# Nanobody edits against a WYL domain-containing protein

The target is a WYL domain-containing protein from Planctomycetota.

Target sequence: MADSIRRILTQAARRSDDLVVQFDYCDAKGQTTRRVVSPIRFVSQDRFLGLCLCREEPRQFYLDRCSNAELLNAADVLMPMPMLATAG

Starting nanobody, numbered sequentially, and the first reference: EVQLVESGGGLVQPGGSLRLSCAASGGTSSSNTVGWFRQAPGKEREFVAAIQTIVGLTAYADSVKGRFTISADNSKNTAYLQMNSLKPEDTAVYYCAKGFRFVGADWGQGTLVTVSS

This is the structural model for those sequences.
Amino acid sequence: MADSIRRILTQAARRSDDLVVQFDYCDAKGQTTRRVVSPIRFVSQDRFLGLCLCREEPRQFYLDRCSNAELLNAADVLMPMPMLATAG
Amino acid sequence: EVQLVESGGGLVQPGGSLRLSCAASGGTSSSNTVGWFRQAPGKEREFVAAIQTIVGLTAYADSVKGRFTISADNSKNTAYLQMNSLKPEDTAVYYCAKGFRFVGADWGQGTLVTVSS
């Protein structure tokens, strides 16, 4: 698990202008959320720094709290959200 | 309140190039994602390109890939759209927008690009 996410994060970092990583992240309270992150660098053997795209904020993530990691194209996450007729 | 001002539009022949600029001023920006949209007469506004300016992520509409390049100069709060190999189908009013996935985005007033013989 941690080794496969480390490889995926490394692939995204090599193409940092067009690849990001999506994963499930289990926080300290045990709540799991879906994150889309542009990896910046590893900060230790068990943590990495990445830009959380929905908040546009740098955050640290523990590798062993990440699951279901996959690469995404930046186009899939930067494109406009579909919009309803009324602003929400 | 942030203001976005587009510039660089004009008349150009097919195969030509233009560089659009989008300068942000006058307020606190809510996002580090900048993009370009365009609207031709009688058509819906369509996405052209976006850049996330902290990490340099980019995205392009299929119709402009390989011809247009988006970039940013964070020191000038300015984004650029380099448009090469222009076609008559690129004729539109080009709008700059700022907002993550353009939800609740700030918008510029637009700059006209005409590609015609």

All structures and binding outcomes here are computed, not measured.

## Mutant 1

Q: Binder Ser31 hydrogen-bonds to target Glu56, and binder Thr58 pairs backbones with target Asp17. What do S31F and T58I do?

A: Predicted binding is weaker, so the reference stays. Both bonds disappear, as does binder Asn32's backbone bond to target Glu56. Ile58 only grazes target Ala75 and Leu78, probably a poor exchange.

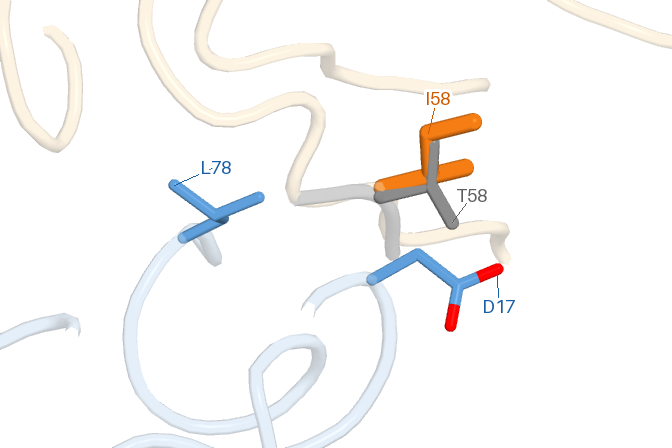
T58I beside target Asp17 and Leu78, with the old side chain gray, the new orange and the target blue. Only one of the repeated predictions is pictured each time, with dashes for its possible hydrogen bonds; some don't hold up in repeat predictions, and the text doesn't count them.

## Mutant 2

Q: Binder Ala50 grazes target Leu78, while binder Arg101 lies against target Val77 and Met81 and bonds to the Met79 and Met81 backbones. How do A50M and R101V fare?

A: The mutant scores far below the reference. No reliable placement emerges, perhaps because valine lacks arginine's reach and side-chain hydrogen-bond donors.

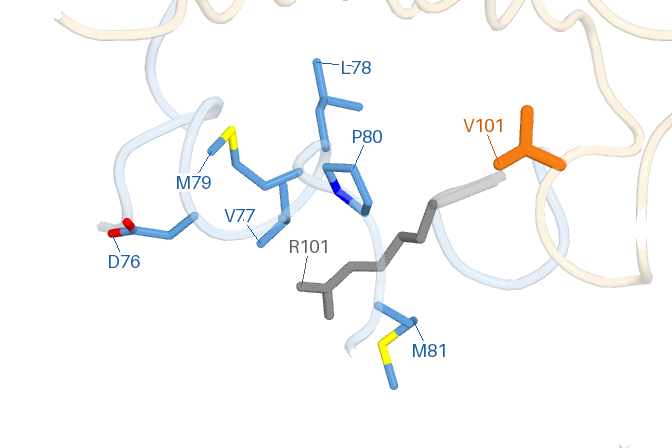
R101V overlaid on the reference pose, with target Asp76 through Met81.

## Mutant 3

Q: Binder Ile54 touches target Leu51, and binder Leu57 nestles among target Asp17, Val20, Leu53 and Ala74. What follows from I54M and L57R?

A: Predicted binding is much weaker. The model cannot settle on a complex. A charge in Leu57's largely nonpolar site may be costly, though Met54 could contribute.

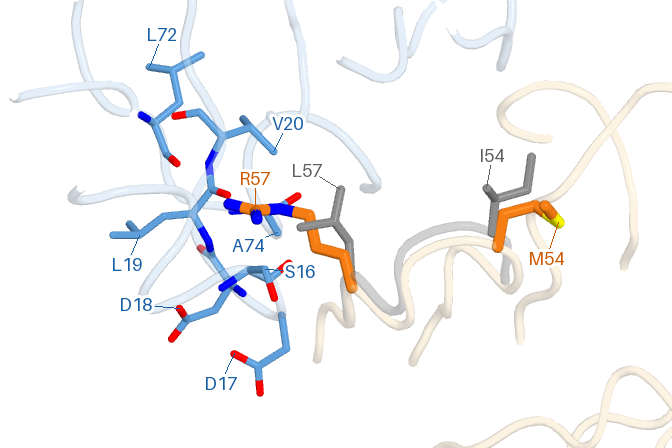
L57R and I54M overlaid on the reference pose, near target Asp17, Val20 and Ala74.

## Mutant 4

Q: Binder Val55 meets target Ser38 and Leu51, and binder Phe100 meets target Leu53, Cys54 and Glu56. What about V55T and F100Y?

A: The predicted effect is negative. Thr55 only brushes its neighbours, and Tyr100 loses target Glu56. Binder Leu57 leaves target Val20, and binder Thr58's backbone bond breaks. The added hydroxyls may disturb close packing.

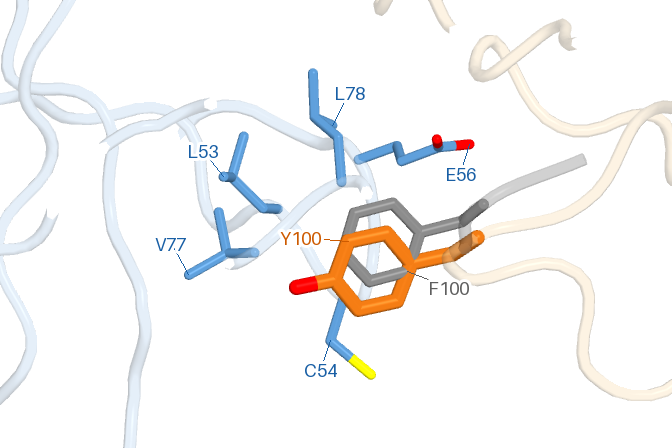
F100Y beside target Leu53, Cys54 and Glu56.

## Mutant 5

Q: S31T and R101P alter the binder's links to target Glu56 and to target Val77, Met79 and Met81. What happens?

A: By the model, this mutant is far less likely to bind, and its position is uncertain. Proline lacks both arginine's side chain and a backbone NH, a plausible but unisolated cause.

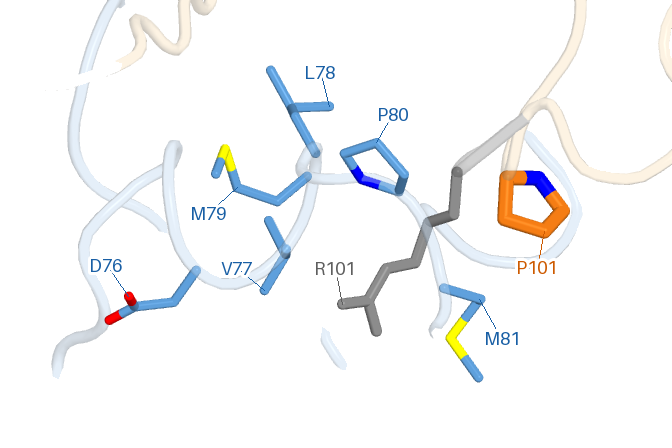
R101P overlaid on the reference pose, with target Asp76 through Met81.

## Mutant 6

Q: Binder Leu57 sits by target Val20 and Leu53, and binder Phe102 rests on target Pro80. How do L57Y and F102S compare?

A: They score far below the reference, yielding no dependable complex. Tyrosine may crowd the leucine's site, while serine offers proline little nonpolar surface.

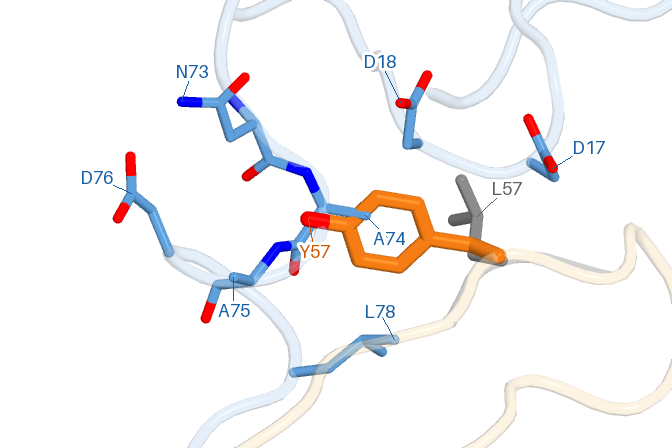
L57Y overlaid on the reference pose, near target Asp17, Ala74 and Leu78.

## Mutant 7

Q: Binder Gln52 bonds to target Glu56 and touches Leu78; binder Arg101 holds target Val77, Met79 and Met81. What do Q52H and R101L do?

A: The mutant is predicted to bind far more weakly. Its placement is unresolved. Leucine's side chain cannot hydrogen-bond, and histidine may miss glutamine's bonding geometry.

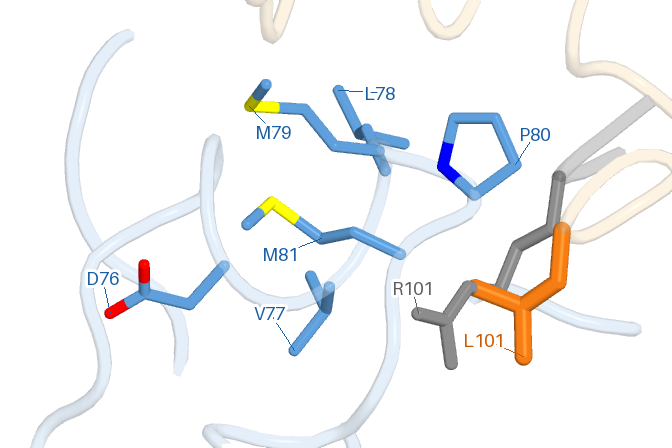
R101L with target Asp76 through Met81.

## Mutant 8

Q: Binder Phe100 contacts target Leu53, Cys54 and Glu56, and binder Val103 contacts target Met81. What comes of F100Y and V103I?

A: Predicted binding is weaker. Ile103 keeps target Met81, but Tyr100 again loses target Glu56, which suggests that tyrosine fits less well.

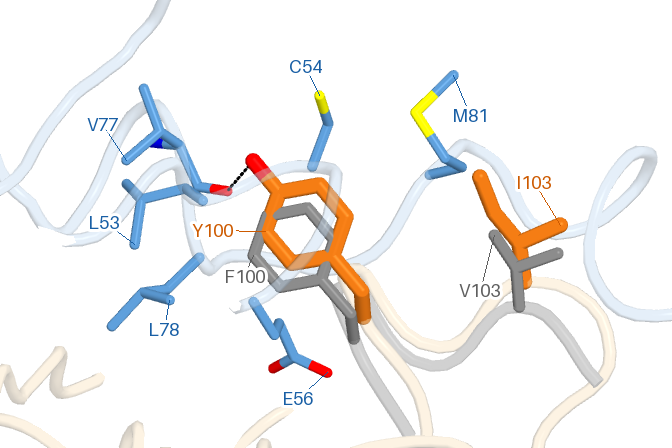
F100Y and V103I with target Leu53, Cys54, Glu56 and Met81.

## Mutant 9

Q: Binder Ser31 bonds to target Glu56, and binder Ala59 touches target Ala75 and Leu78. How do S31Q and A59V fare?

A: The mutant scores below the reference. Gln31 merely skims target Glu56. Val59 adds target Met79, but binder Thr58's backbone bond goes, so lost hydrogen bonds may outweigh the extra packing.

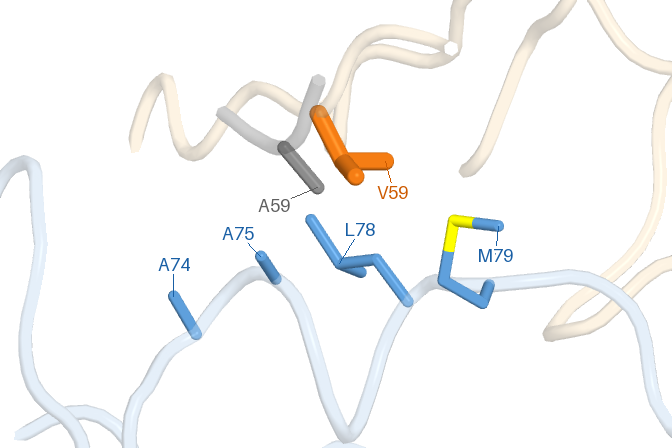
A59V beside target Ala75, Leu78 and Met79.

## Mutant 10

Q: Binder Asn32's backbone bonds to target Glu56, and binder Arg101 engages target Val77, Met79 and Met81. What about N32H and R101M?

A: The predicted effect is strongly negative, with no trustworthy arrangement found. Methionine is long but lacks arginine's polar tip, hinting that length is insufficient. His32's share is unknown.

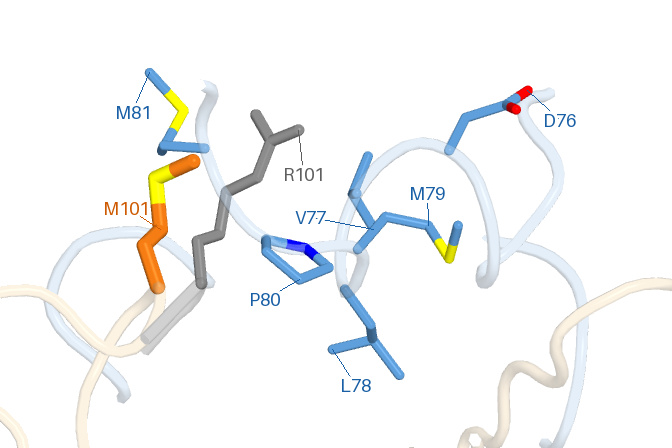
R101M overlaid on the reference pose, with target Asp76 through Met81.

## Mutant 11

Q: Binder Leu57 and Phe100 both touch target Leu53, among other neighbours. What follows from L57Y and F100I?

A: Predicted binding is much weaker, and the docking is uncertain. Tyr57 has now fared badly with different partners, which casts suspicion on it without clearing Ile100.

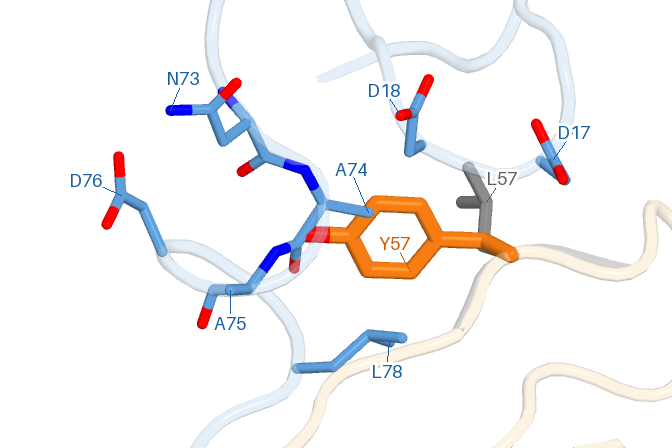
L57Y overlaid on the reference pose, near target Asp17, Ala74 and Leu78.

## Mutant 12

Q: Binder Ala50 skims target Leu78, and binder Leu57 fits among target Asp17, Val20, Leu53 and Ala74. What do A50S and L57I do?

A: The mutant is far less likely to bind, by the model, which finds no convincing complex. Isoleucine branches nearer the backbone than leucine, so shape may matter, unless Ser50 is responsible.

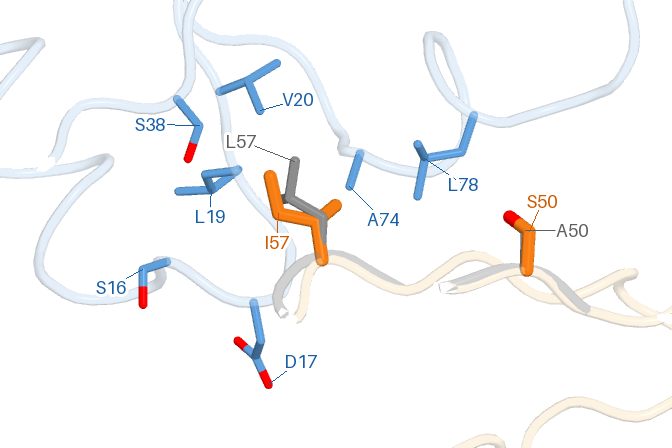
L57I and A50S overlaid on the reference pose, near target Asp17, Val20 and Leu78.

## Mutant 13

Q: Binder Ala59 faces target Ala75 and Leu78, and binder Arg101 faces target Val77, Met79 and Met81. How do A59L and R101W compare?

A: They score far below the reference. No clear binding position emerges. Both add bulk, and tryptophan probably cannot reproduce arginine's hydrogen bonds.

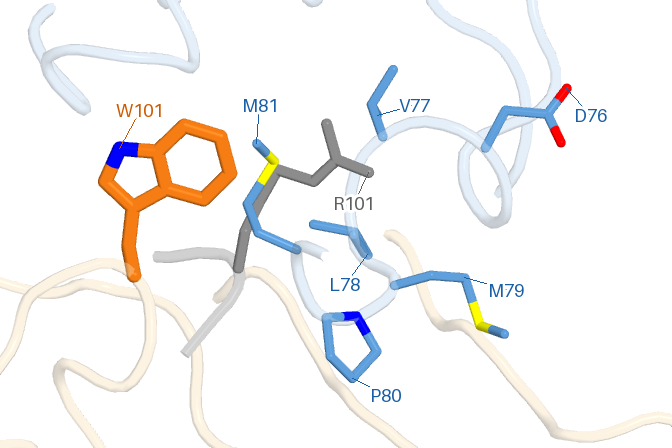
R101W overlaid on the reference pose, with target Asp76 through Met81.

## Mutant 14

Q: Binder Gly56 grazes target Asp17, and binder Ala59 touches target Ala75 and Leu78. What comes of G56V and A59V?

A: The predicted effect is negative. Val56 still only grazes target Asp17. Val59 again reaches target Met79 while binder Thr58 loses its backbone bond, suggesting that bulk here displaces the neighbouring backbone.

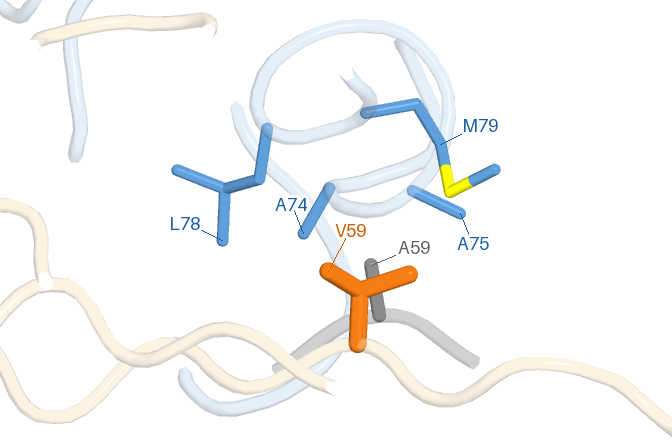
A59V beside target Ala75, Leu78 and Met79.

## Mutant 15

Q: Binder Gly56 skims target Asp17, and binder Phe100 lies against target Leu53, Cys54 and Glu56. What about G56N and F100R?

A: Predicted binding is stronger, and both edits enter the reference. Arg100 gives up target Leu53 but keeps Cys54 and Glu56 and bonds to the Cys54 backbone. Asn56 brushes target Ser16 and Asp17, and binder Leu57 gains target Leu78. The new bond and a positive charge near glutamate may help, though neither edit is tested alone.

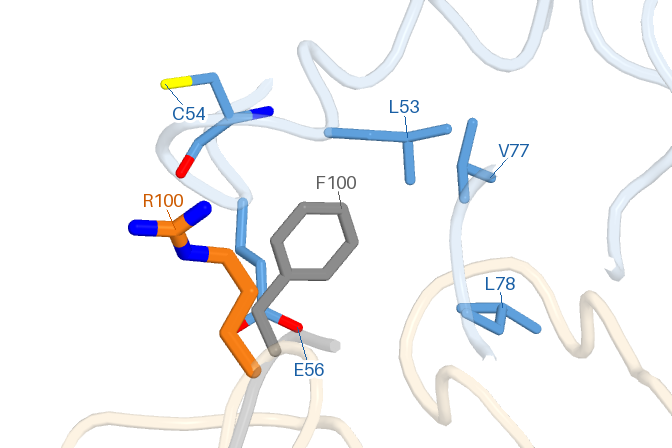
F100R beside target Leu53, Cys54 and Glu56.

## Mutant 16

Q: Binder Gln52 now touches target Leu51 and bonds to Glu56; binder Arg101 bonds to the target Asp76 and Met79 backbones. What do Q52R and R101M do?

A: The mutant is predicted to bind far more weakly, and no reliable complex appears. Methionine again removes arginine's donors, a likely cost, and Arg52 may be too long.

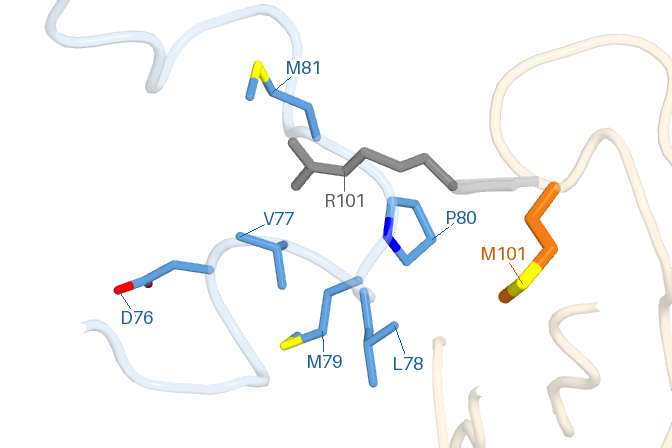
R101M overlaid on the reference pose, with target Asp76 through Met81.

## Mutant 17

Q: Binder Ile54 rests on target Leu51, and binder Ala59 on target Ala75 and Leu78. How do I54T and A59F fare?

A: Predicted binding is much weaker. The binder shifts, with Phe59 against target Ser38, Leu53, Ala74 and Leu78. Thr54 has no stable contact, and binder Gln52, Val55 and Leu57 lose target Glu56, Ile40 and Asp18, respectively. The ring probably cannot fit the original arrangement.

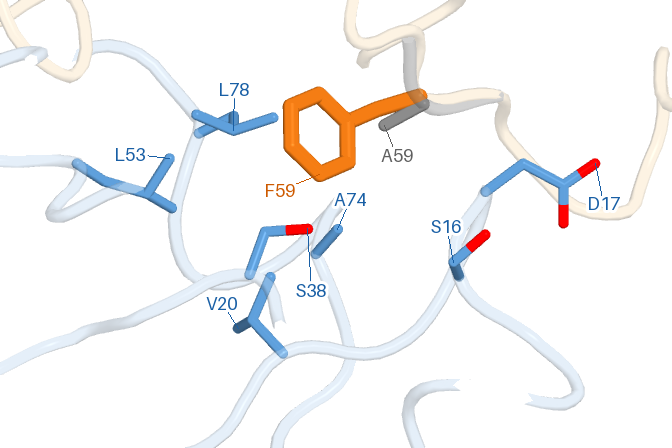
A59F with the old binder overlaid on the new pose, near target Ser38, Leu53, Ala74 and Leu78.

## Mutant 18

Q: Binder Asn32's backbone bonds to target Glu56, and binder Thr58 bonds to the target Asp17 backbone. What follows from N32Q and T58K?

A: The mutant scores above the reference, and both edits are kept. Gln32 and Lys58 preserve the bonds made by their backbones, so contacts do not explain the gain. Lysine's charge might suit target Asp17.

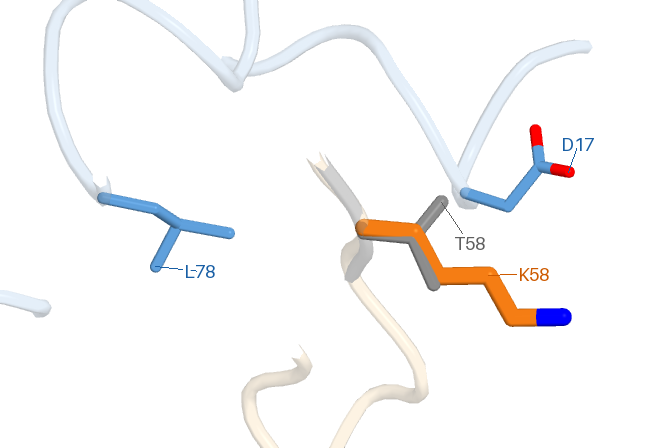
T58K beside target Asp17 and Leu78.

## What this target wants

Mutant 18 is the best overall. It carries N32Q, G56N, T58K and F100R, and is predicted to bind far more tightly than the start, with a confidently modelled interface.

Final sequence: EVQLVESGGGLVQPGGSLRLSCAASGGTSSSQTVGWFRQAPGKEREFVAAIQTIVNLKAYADSVKGRFTISADNSKNTAYLQMNSLKPEDTAVYYCAKGRRFVGADWGQGTLVTVSS

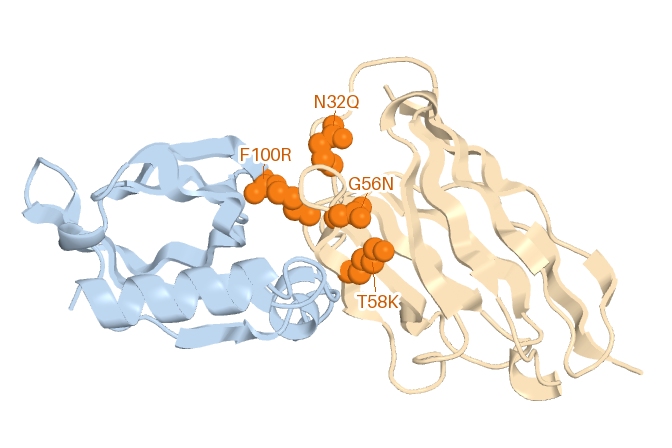
The final complex, with the target pale blue, the binder pale orange and the changed side chains as orange spheres.

The predictions favor hydrogen bonds to target Glu56 from binder Ser31, Thr33, Gln52 and the Gln32 backbone, plus backbone pairing between binder Lys58 and target Asp17. They favor arginine at binder positions 100 and 101, bonding to the target backbone at Cys54 and at Asp76 and Met79, respectively.

Nonpolar packing completes the interface. Binder Ile54 and Val55 cover target Leu51, binder Leu57 sits by target Val20 and Leu53, and small binder Ala59 meets target Ala75 and Leu78. Binder Phe37, Phe47, Phe102 and Val103 cover target Met79 through Met81.

The predictions most strongly disfavor replacing binder Arg101 or Leu57. They also discourage enlarging binder Ser31 or Ala59, or placing tyrosine at position 100. Because every edit comes paired with another, these single-position preferences remain inferences.